Editing a nanobody against an HPt domain-containing protein from Hydrogenovibrio

Target sequence: MLKEVIGEDLKEILEVFLQTAPGELAAIQQAFDQQDQAGLRLHSHTLKGSAANVGATGLSLQAKKVEDAVKANDLSSVGEDIQQIEETLSAVLQALQDYINKI

Starting nanobody sequence: EVQLVESGGGLVQPGGSLRLSCAASGFTFRYYAMSWVRQAPGKGLEWVSYIFGSGSLTNYADSVKGRFTISRDNSKNTLYLQMNSLRAEDTASYYCARSLGYRRNYDVWGQGTLVTVSS

This is the structural model for those sequences.
């Protein structure tokens, strides 16, 4: 059944996200503290893509907001944006772990 | 420069309790997820517990759920593991580790603290 094949691929995609997203957030936070705009752009871009892959649309948009701020050379709201990313990621990780534990 | 130092291990009877501490230095502690990992004598590494940088997410190996509690105090740069209802099979060296991901991918390790559960 197509659903079952997609489900196995989906589980792997979700597990990769669980395994990597906390590190991307840490990298975003460190880049911001160090005023490393290239790192901030790179890691927010990566989180944007990986969040979209798992259907975490709100998280993806929050990461895009940080990426866009770097492109515009206006980091005035990035500290607050990163706090929102942390809160949303925590909720997403919990939900994905709960989902994976049931399948 | 980046360091993790565990403490609080020792000899305890079955059913007893211990609290492990892990003092972190040389990095921005609050940004990193942390894990406890243990190694029983002659065995491989076993992941025990995970906590998110903010403390908002925790998870445990099935073998310790309901008995162990992971926590952190980001103002003190310290990770904790409260171990209750200890069993002989909990005998191990316990390591704290800085996690780059969820439940694995560790780049910094402590030297470990030995917990022996014996009657």
């Amino acid at each position: 059944m197509l659903k079952e094949v997609i489900g196995e691929d989906l589980k792997e995609i979700l597990e990769v996200f669980l395994q990597t997203a906390p590190g991307e957030l840490a990298a975003i936070q460190q880049a911001f503290d160090q005023q490393d705009q290239a790192g901030l752009r790179l890691h927010s871009h990566t989180l944007k893509g990986s969040a979209a892959n798992v259907g975490a649309t709100g998280l993806s948009l929050q990461a895009k907001k940080v990426e866009d701020a770097v492109k515009a050379n206006d980091l005035s709201s990035v500290g607050e944006d990163i706090q929102q990313i942390e809160e949303t990621l925590s909720a997403v990780l919990q939900a994905l772990q709960d989902y994976i534990n049931k399948i | 420069e980046v360091q993790l130092v565990e403490s609080g291990g020792g000899l305890v009877q079955p059913g007893g309790s211990l609290r492990l501490s892990c003092a972190a230095s040389g990095f921005t502690f609050r940004y990193y997820a942390m894990s406890w990992v243990r190694q029983a004598p002659g065995k491989g590494l076993e992941w025990v517990s995970y906590i998110f940088g903010s403390g908002s997410l925790t998870n445990y190996a099935d073998s310790v759920k309901g008995r162990f509690t992971i926590s952190r105090d980001n103002s003190k740069n310290t990770l904790y593991l409260q171990m209750n209802s200890l069993r002989a099979e909990d005998t191990a060296s316990y390591y704290c580790a800085r996690s780059l991901g969820y439940r694995r991918n560790y780049d910094v390790w402590g030297q470990g603290t030995l917990v022996t559960v014996s009657s």

The target is an HPt domain-containing protein from Hydrogenovibrio, or possibly one domain of it. The site is helical and draws on two stretches, Leu18 to Asp33 and Glu86 to Gln97. Nonpolar residues such as Leu18, Pro22, Leu89 and Leu93 lie there alongside glutamines and acidic side chains. Numbering is sequential along each chain and follows no antibody scheme. All structures and outcomes here are computed predictions, not laboratory measurements.

The first step changes the binder's tyrosine 32 to histidine in CDR1, where the tyrosine rests against target Ala26 and hydrogen-bonds to Gln30. In this variant, the predicted hold on the target is stronger, and the edit is carried forward. His32 only grazes Ala26, but binder Arg30 gains a salt bridge to target Asp33 and binder Tyr31 settles against Ala26, while hydrogen bonds are both made and lost in the other loops. The benefit may come from this resettling more than from histidine's own contact.

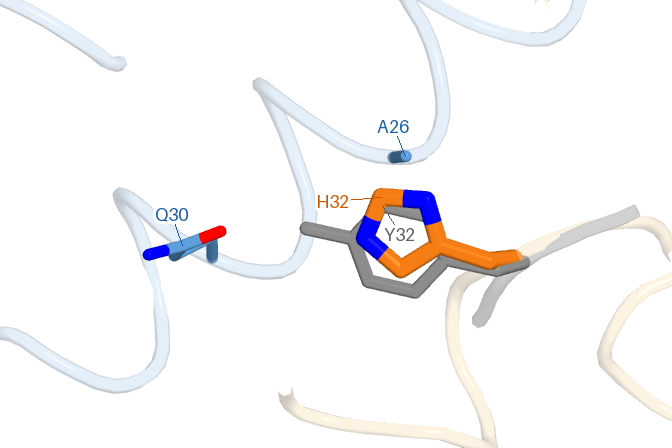
Tyrosine 32 to histidine, with the old side chain in gray, the new one in orange, and target Ala26 and Gln30 in blue. In every panel, a dashed line is a polar contact in that particular model; the text goes by what most predictions agree on, which may be fewer bonds.

The next step changes glycine 101 to serine in CDR3. The glycine lightly brushes target Leu18, Gln19 and Pro22. The edit leaves the nanobody a much weaker predicted binder than the best design so far, with no reliable placement on the target. There may be no room for a side chain here, or the loop may need a backbone shape that glycine adopts most easily.

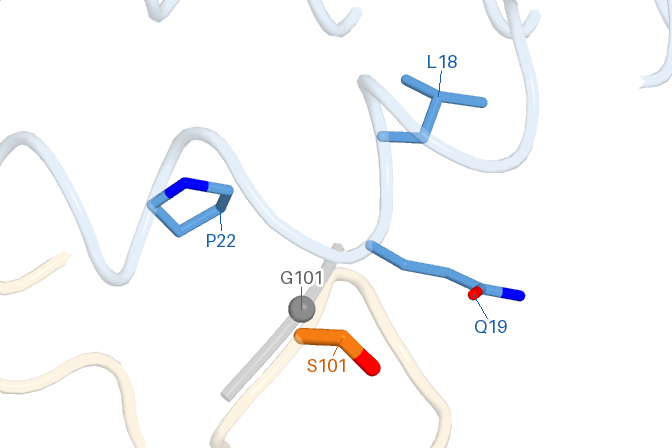
Glycine 101 to serine, beside target Leu18, Gln19 and Pro22.

In CDR2, phenylalanine 52 to tyrosine adds a hydroxyl to a ring that lies against target Glu86, Leu89 and Leu93. Computationally, this variant binds far less favorably than the best design so far. Its contacts are uncertain, but burying a hydroxyl among leucines would plausibly cost both space and hydration.

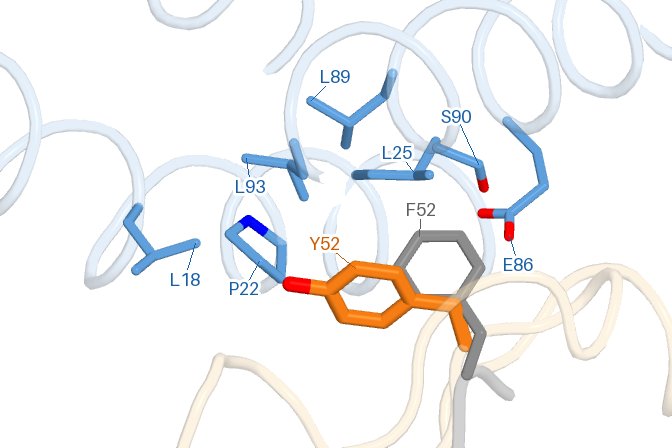
Phenylalanine 52 to tyrosine, among target residues including Pro22, Glu86, Leu89 and Leu93.

Serine 54 to histidine in CDR2 comes together with asparagine 105 to glutamate in CDR3. The serine hydrogen-bonds to target Glu86, and the asparagine both touches and hydrogen-bonds to target Gln19. Introduced into this binder, the pair is a large setback for predicted binding. No dependable complex emerges. Either larger side chain could disrupt a short polar contact, and their effects cannot be separated.

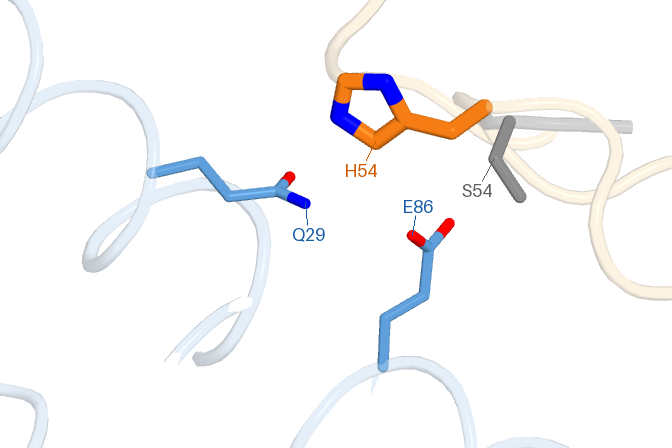
Serine 54 to histidine, with target Gln29 and Glu86.

The binder is next changed by arginine 30 to phenylalanine, at the CDR1 position that forms the salt bridge with target Asp33. What follows for modelled binding is severe impairment, and the binder's position becomes uncertain. An uncharged ring cannot pair with aspartate and probably suits this polar end of the site poorly.

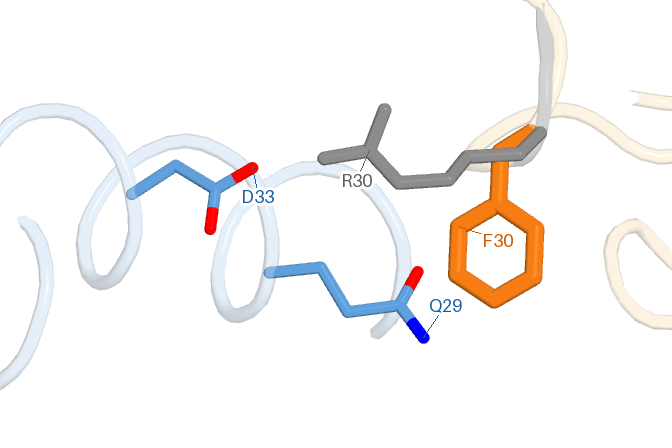
Arginine 30 to phenylalanine, overlaid on the earlier design's pose, with target Gln29 and Asp33.

Another step combines phenylalanine 52 to serine with tyrosine 102 to phenylalanine. Phe52 contacts target Glu86, Leu89 and Leu93. Tyr102, in CDR3, lies against target Leu18, Leu93 and Gln97, while its backbone hydrogen-bonds to Leu18 and Gln19. In this variant, the expected hold on the target is far weaker, and no clear binding mode is found. Losing nonpolar bulk at position 52 is a plausible cause, although neither edit is tested alone.

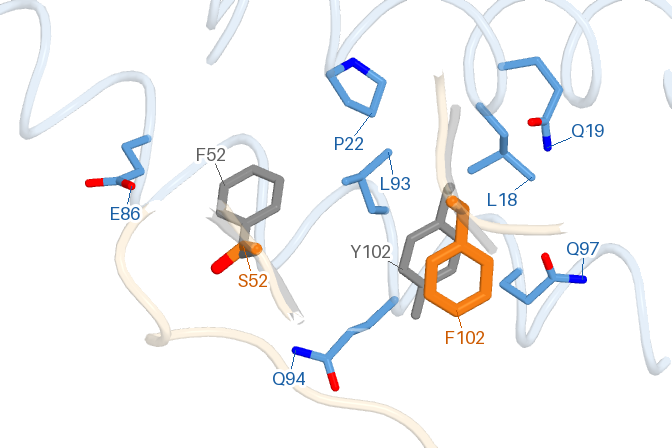
Phenylalanine 52 to serine and tyrosine 102 to phenylalanine, overlaid on the earlier design's pose, near target Leu18, Glu86, Leu93 and Gln97.

Tyrosine 31 to aspartate in CDR1 is paired with arginine 104 to threonine in CDR3. The tyrosine spreads over target Ala26, Gln29, Gln30 and Asp33, hydrogen-bonding to the last, and the arginine forms a salt bridge with target Glu15. These edits leave a much weaker predicted binder whose contacts cannot be trusted. Aspartate gives up the broad ring and may repel Asp33, though the loss of arginine could also contribute.

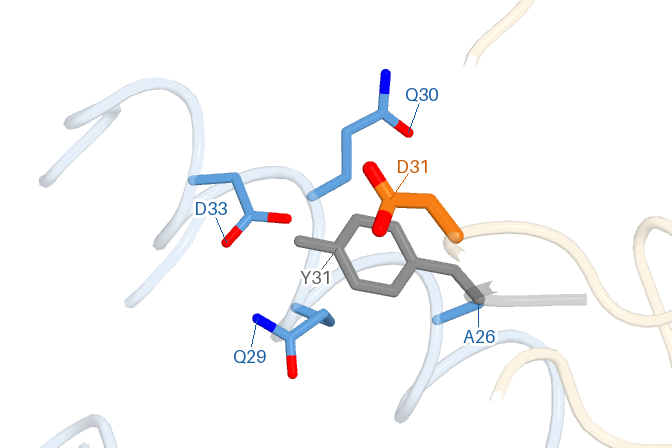
Tyrosine 31 to aspartate, with target Ala26, Gln29, Gln30 and Asp33.

Glycine 101 to arginine places a long, charged side chain where the binder skims target Leu18, Gln19 and Pro22. Computationally, the variant compares very unfavorably with the best design so far and has no well-defined position. Since the small, neutral serine fares similarly, the loss of glycine probably matters more than the charge.

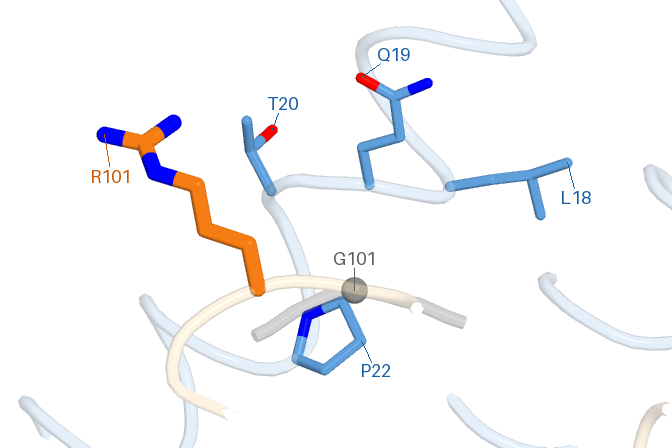
Glycine 101 to arginine, with target Leu18, Gln19, Thr20 and Pro22.

Tyrosine 102 to asparagine puts a short amide in place of the ring that meets target Leu18, Leu93 and Gln97. In this binder, the edit is a major setback for predicted binding, and no credible arrangement results. Asparagine could in principle make the same backbone hydrogen bonds, which suggests that the position also needs nonpolar surface against the target's leucines.

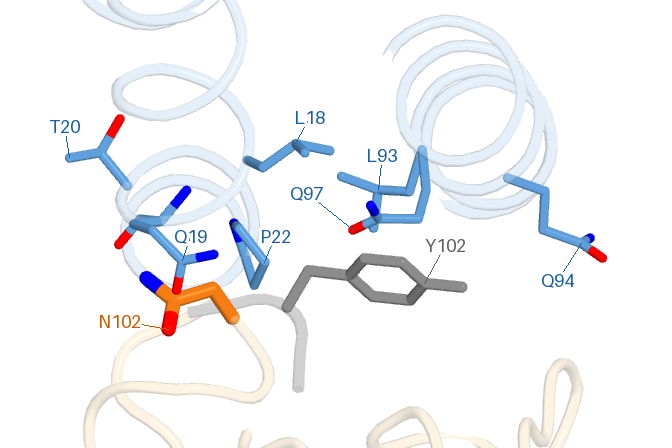
Tyrosine 102 to asparagine, overlaid on the earlier design's pose, near target Leu18, Gln19, Leu93 and Gln97.

The binder is then changed by glycine 101 to tryptophan, again at the glancing contact with target Leu18, Gln19 and Pro22. The computed result is a severe impairment of binding, with the complex left unresolved. Whatever packing the large ring might offer, it probably displaces or distorts CDR3.

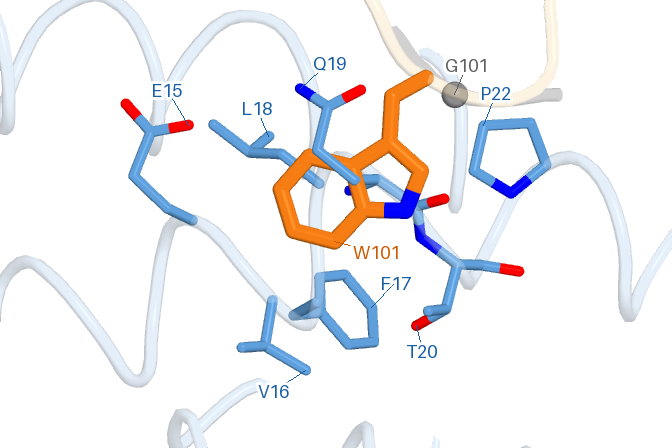
Glycine 101 to tryptophan, overlaid on the earlier design's pose, with target Glu15 through Thr20 and Pro22.

Tyrosine 102 to leucine is next combined with arginine 104 to glutamate. The tyrosine contacts target Leu18, Gln19, Leu93 and Gln97, and the arginine pairs with target Glu15. In this variant, the predicted hold on the target is stronger, and both edits join His32 in the best design so far.

Leu102 keeps the backbone hydrogen bonds and nestles against target Leu18, Pro22 and Leu93. Glu104 lies against target Gln19 and hydrogen-bonds to it through the backbone. Elsewhere, binder Ser56 and Leu100 regain hydrogen bonds lost in the first step, to target Ser90 and Gly23 respectively. Some packing is lost, as are the salt bridges to Glu15 and Asp33, so neither bridge appears essential. Leucine may fit the nonpolar patch better, but the credit belongs to the pair.

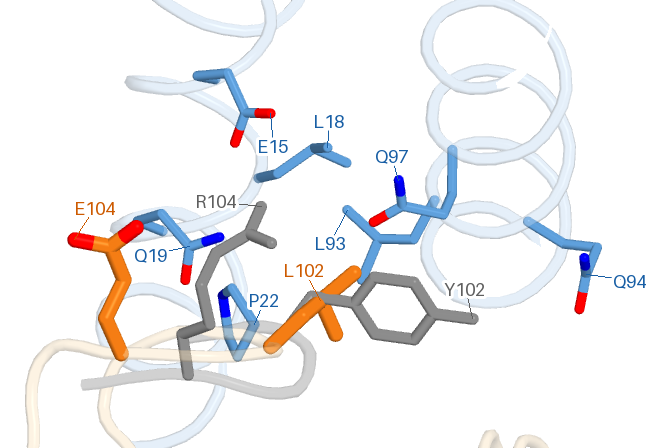
Tyrosine 102 to leucine and arginine 104 to glutamate, near target Glu15, Leu18, Gln19, Pro22 and Leu93.

The following step joins tyrosine 31 to asparagine with leucine 100 to valine. Tyr31 covers target Ala26, Gln29, Gln30 and Asp33, while Leu100 in CDR3 bonds backbone to backbone with target Gly23. The edits leave the nanobody a far weaker binder in the prediction, without a settled orientation. Asparagine may cover too little of the helix, or the beta-branched valine may strain the loop.

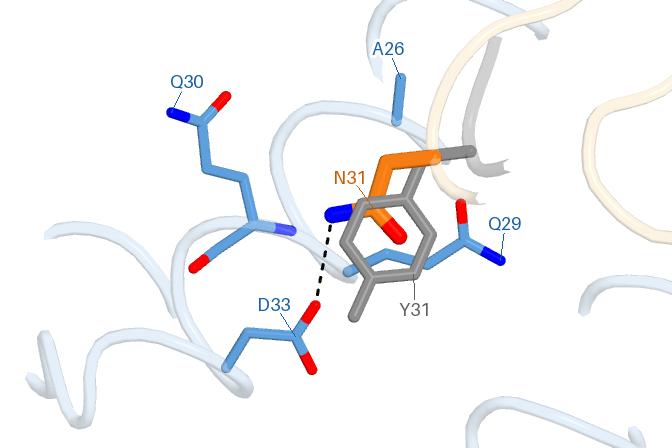
Tyrosine 31 to asparagine, with target Ala26, Gln29, Gln30 and Asp33.

Glycine 101 to tyrosine and glutamate 104 to tyrosine add aromatic rings to CDR3. The glycine now brushes target Leu18, Gln19, Thr20 and Pro22, and the glutamate engages Gln19. Computationally, this variant binds much less favorably than the best design so far, and its interface is undefined. Earlier steps make position 101 the likelier cause, leaving the effect of Tyr104 unknown.

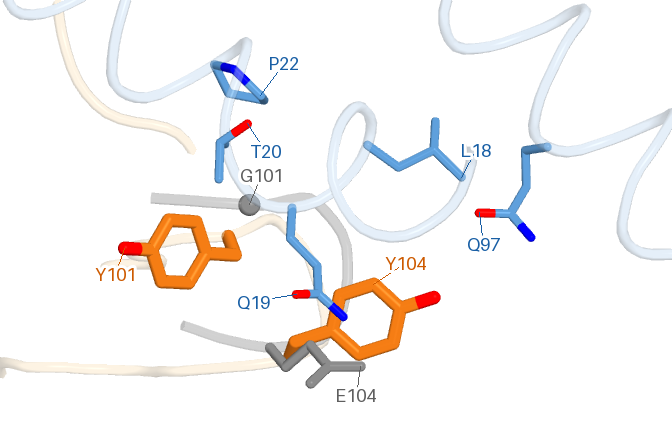
Glycine 101 to tyrosine and glutamate 104 to tyrosine, near target Leu18, Gln19, Pro22 and Gln97.

Phenylalanine 52 to methionine replaces a ring that by now touches target Pro22, Leu25, Leu89, Ser90 and Leu93. Introduced into this binder, the edit is an improvement for predicted binding and is kept. Met52 lies along target Glu86, Leu89 and Ser90. Binder Leu57 picks up target Leu93, binder Leu102 trades Leu93 for Gln97, and binder Tyr31 leaves Ala26. A flexible side chain that remains nonpolar may follow the helix more easily than a rigid ring, without the polar group that tyrosine or serine brings.

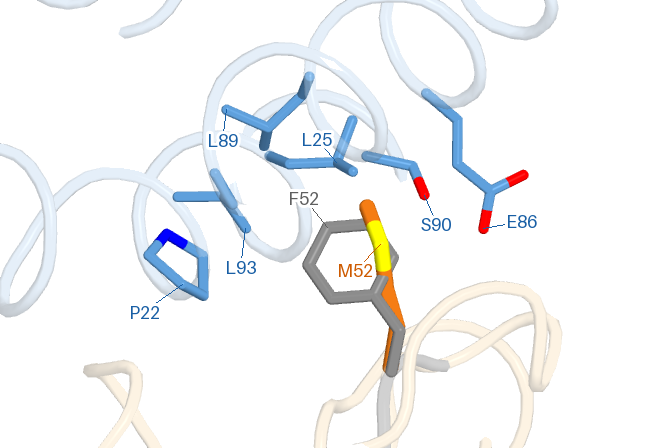
Phenylalanine 52 to methionine, with target Pro22, Leu25, Glu86, Leu89, Ser90 and Leu93.

The binder is changed next by leucine 100 to arginine together with glycine 101 to serine. The leucine touches target Gly23 and shares a backbone hydrogen bond with it, while the glycine skims Leu18, Gln19, Thr20 and Pro22. What follows is a large impairment of modelled binding, with no reliable contacts to inspect. Serine alone has a similar effect in an earlier design, so the result says little about arginine.

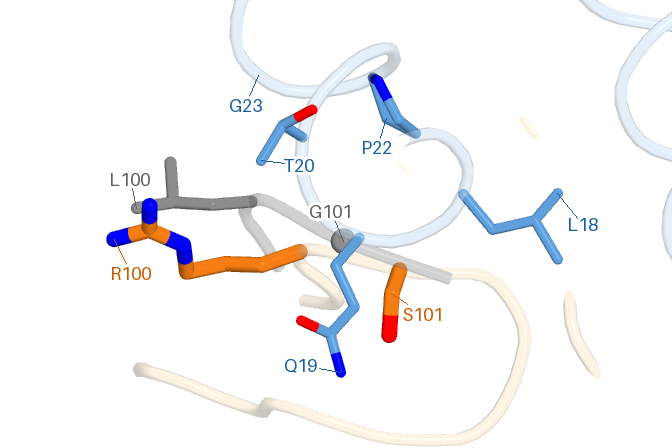
Leucine 100 to arginine and glycine 101 to serine, near target Leu18, Gln19, Pro22 and Gly23.

Glycine 101 to leucine brings a branched, nonpolar side chain to the same light contact with target Leu18, Gln19, Thr20 and Pro22. In this variant, the predicted hold is far weaker, and the binder cannot be placed with confidence. Polar, charged, aromatic and aliphatic replacements all fare alike, which points to a limit of space or backbone shape.

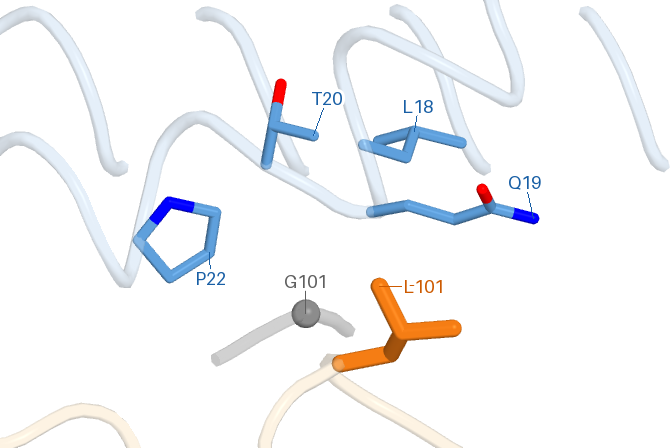
Glycine 101 to leucine, with target Leu18, Gln19, Thr20 and Pro22.

The best design overall carries tyrosine 32 to histidine, phenylalanine 52 to methionine, tyrosine 102 to leucine and arginine 104 to glutamate. Its predicted binding is far better than that of the starting nanobody, although confidence in the modelled interface is moderate.

Final sequence: EVQLVESGGGLVQPGGSLRLSCAASGFTFRYHAMSWVRQAPGKGLEWVSYIMGSGSLTNYADSVKGRFTISRDNSKNTLYLQMNSLRAEDTASYYCARSLGLRENYDVWGQGTLVTVSS

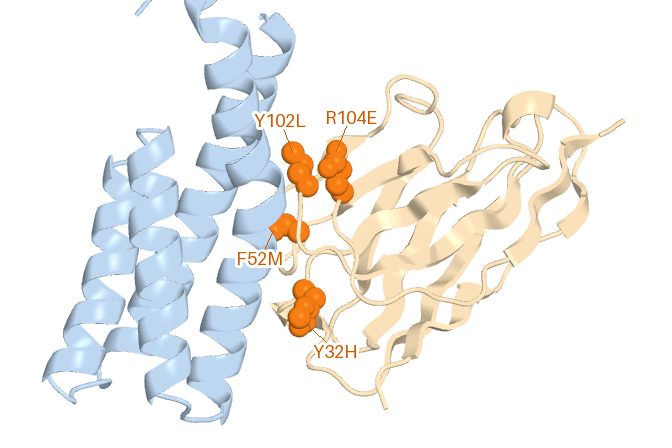
The whole final complex, with the target in pale blue, the binder in pale orange, and side chains that differ from the start as orange spheres.

Against this target, the predictions favor a CDR3 that binds largely through its backbone. Binder Leu100 bonds to target Gly23, Leu102 to Leu18, and residues 102 to 105 all to Gln19. This arrangement appears to need glycine at 101 and a sizeable hydrophobic side chain at 102, with Leu102 and Glu104 the best combination tried. In CDR2, the predictions favor flexible, nonpolar methionine at 52, accompanied by Leu57 against target Leu93 and by small hydrogen-bonding serines at 54 and 56, which reach target Glu86 and Ser90. In CDR1, they favor histidine at 32 and keeping the broad Tyr31 ring over target Gln29, Gln30 and Asp33.

The predictions disfavor every side chain tried at binder position 101, as well as tyrosine at 52, asparagine at 102 and phenylalanine at 30. They also caution against shrinking Tyr31 or replacing Ser54, Leu100 or Asn105, although that evidence comes only from paired edits.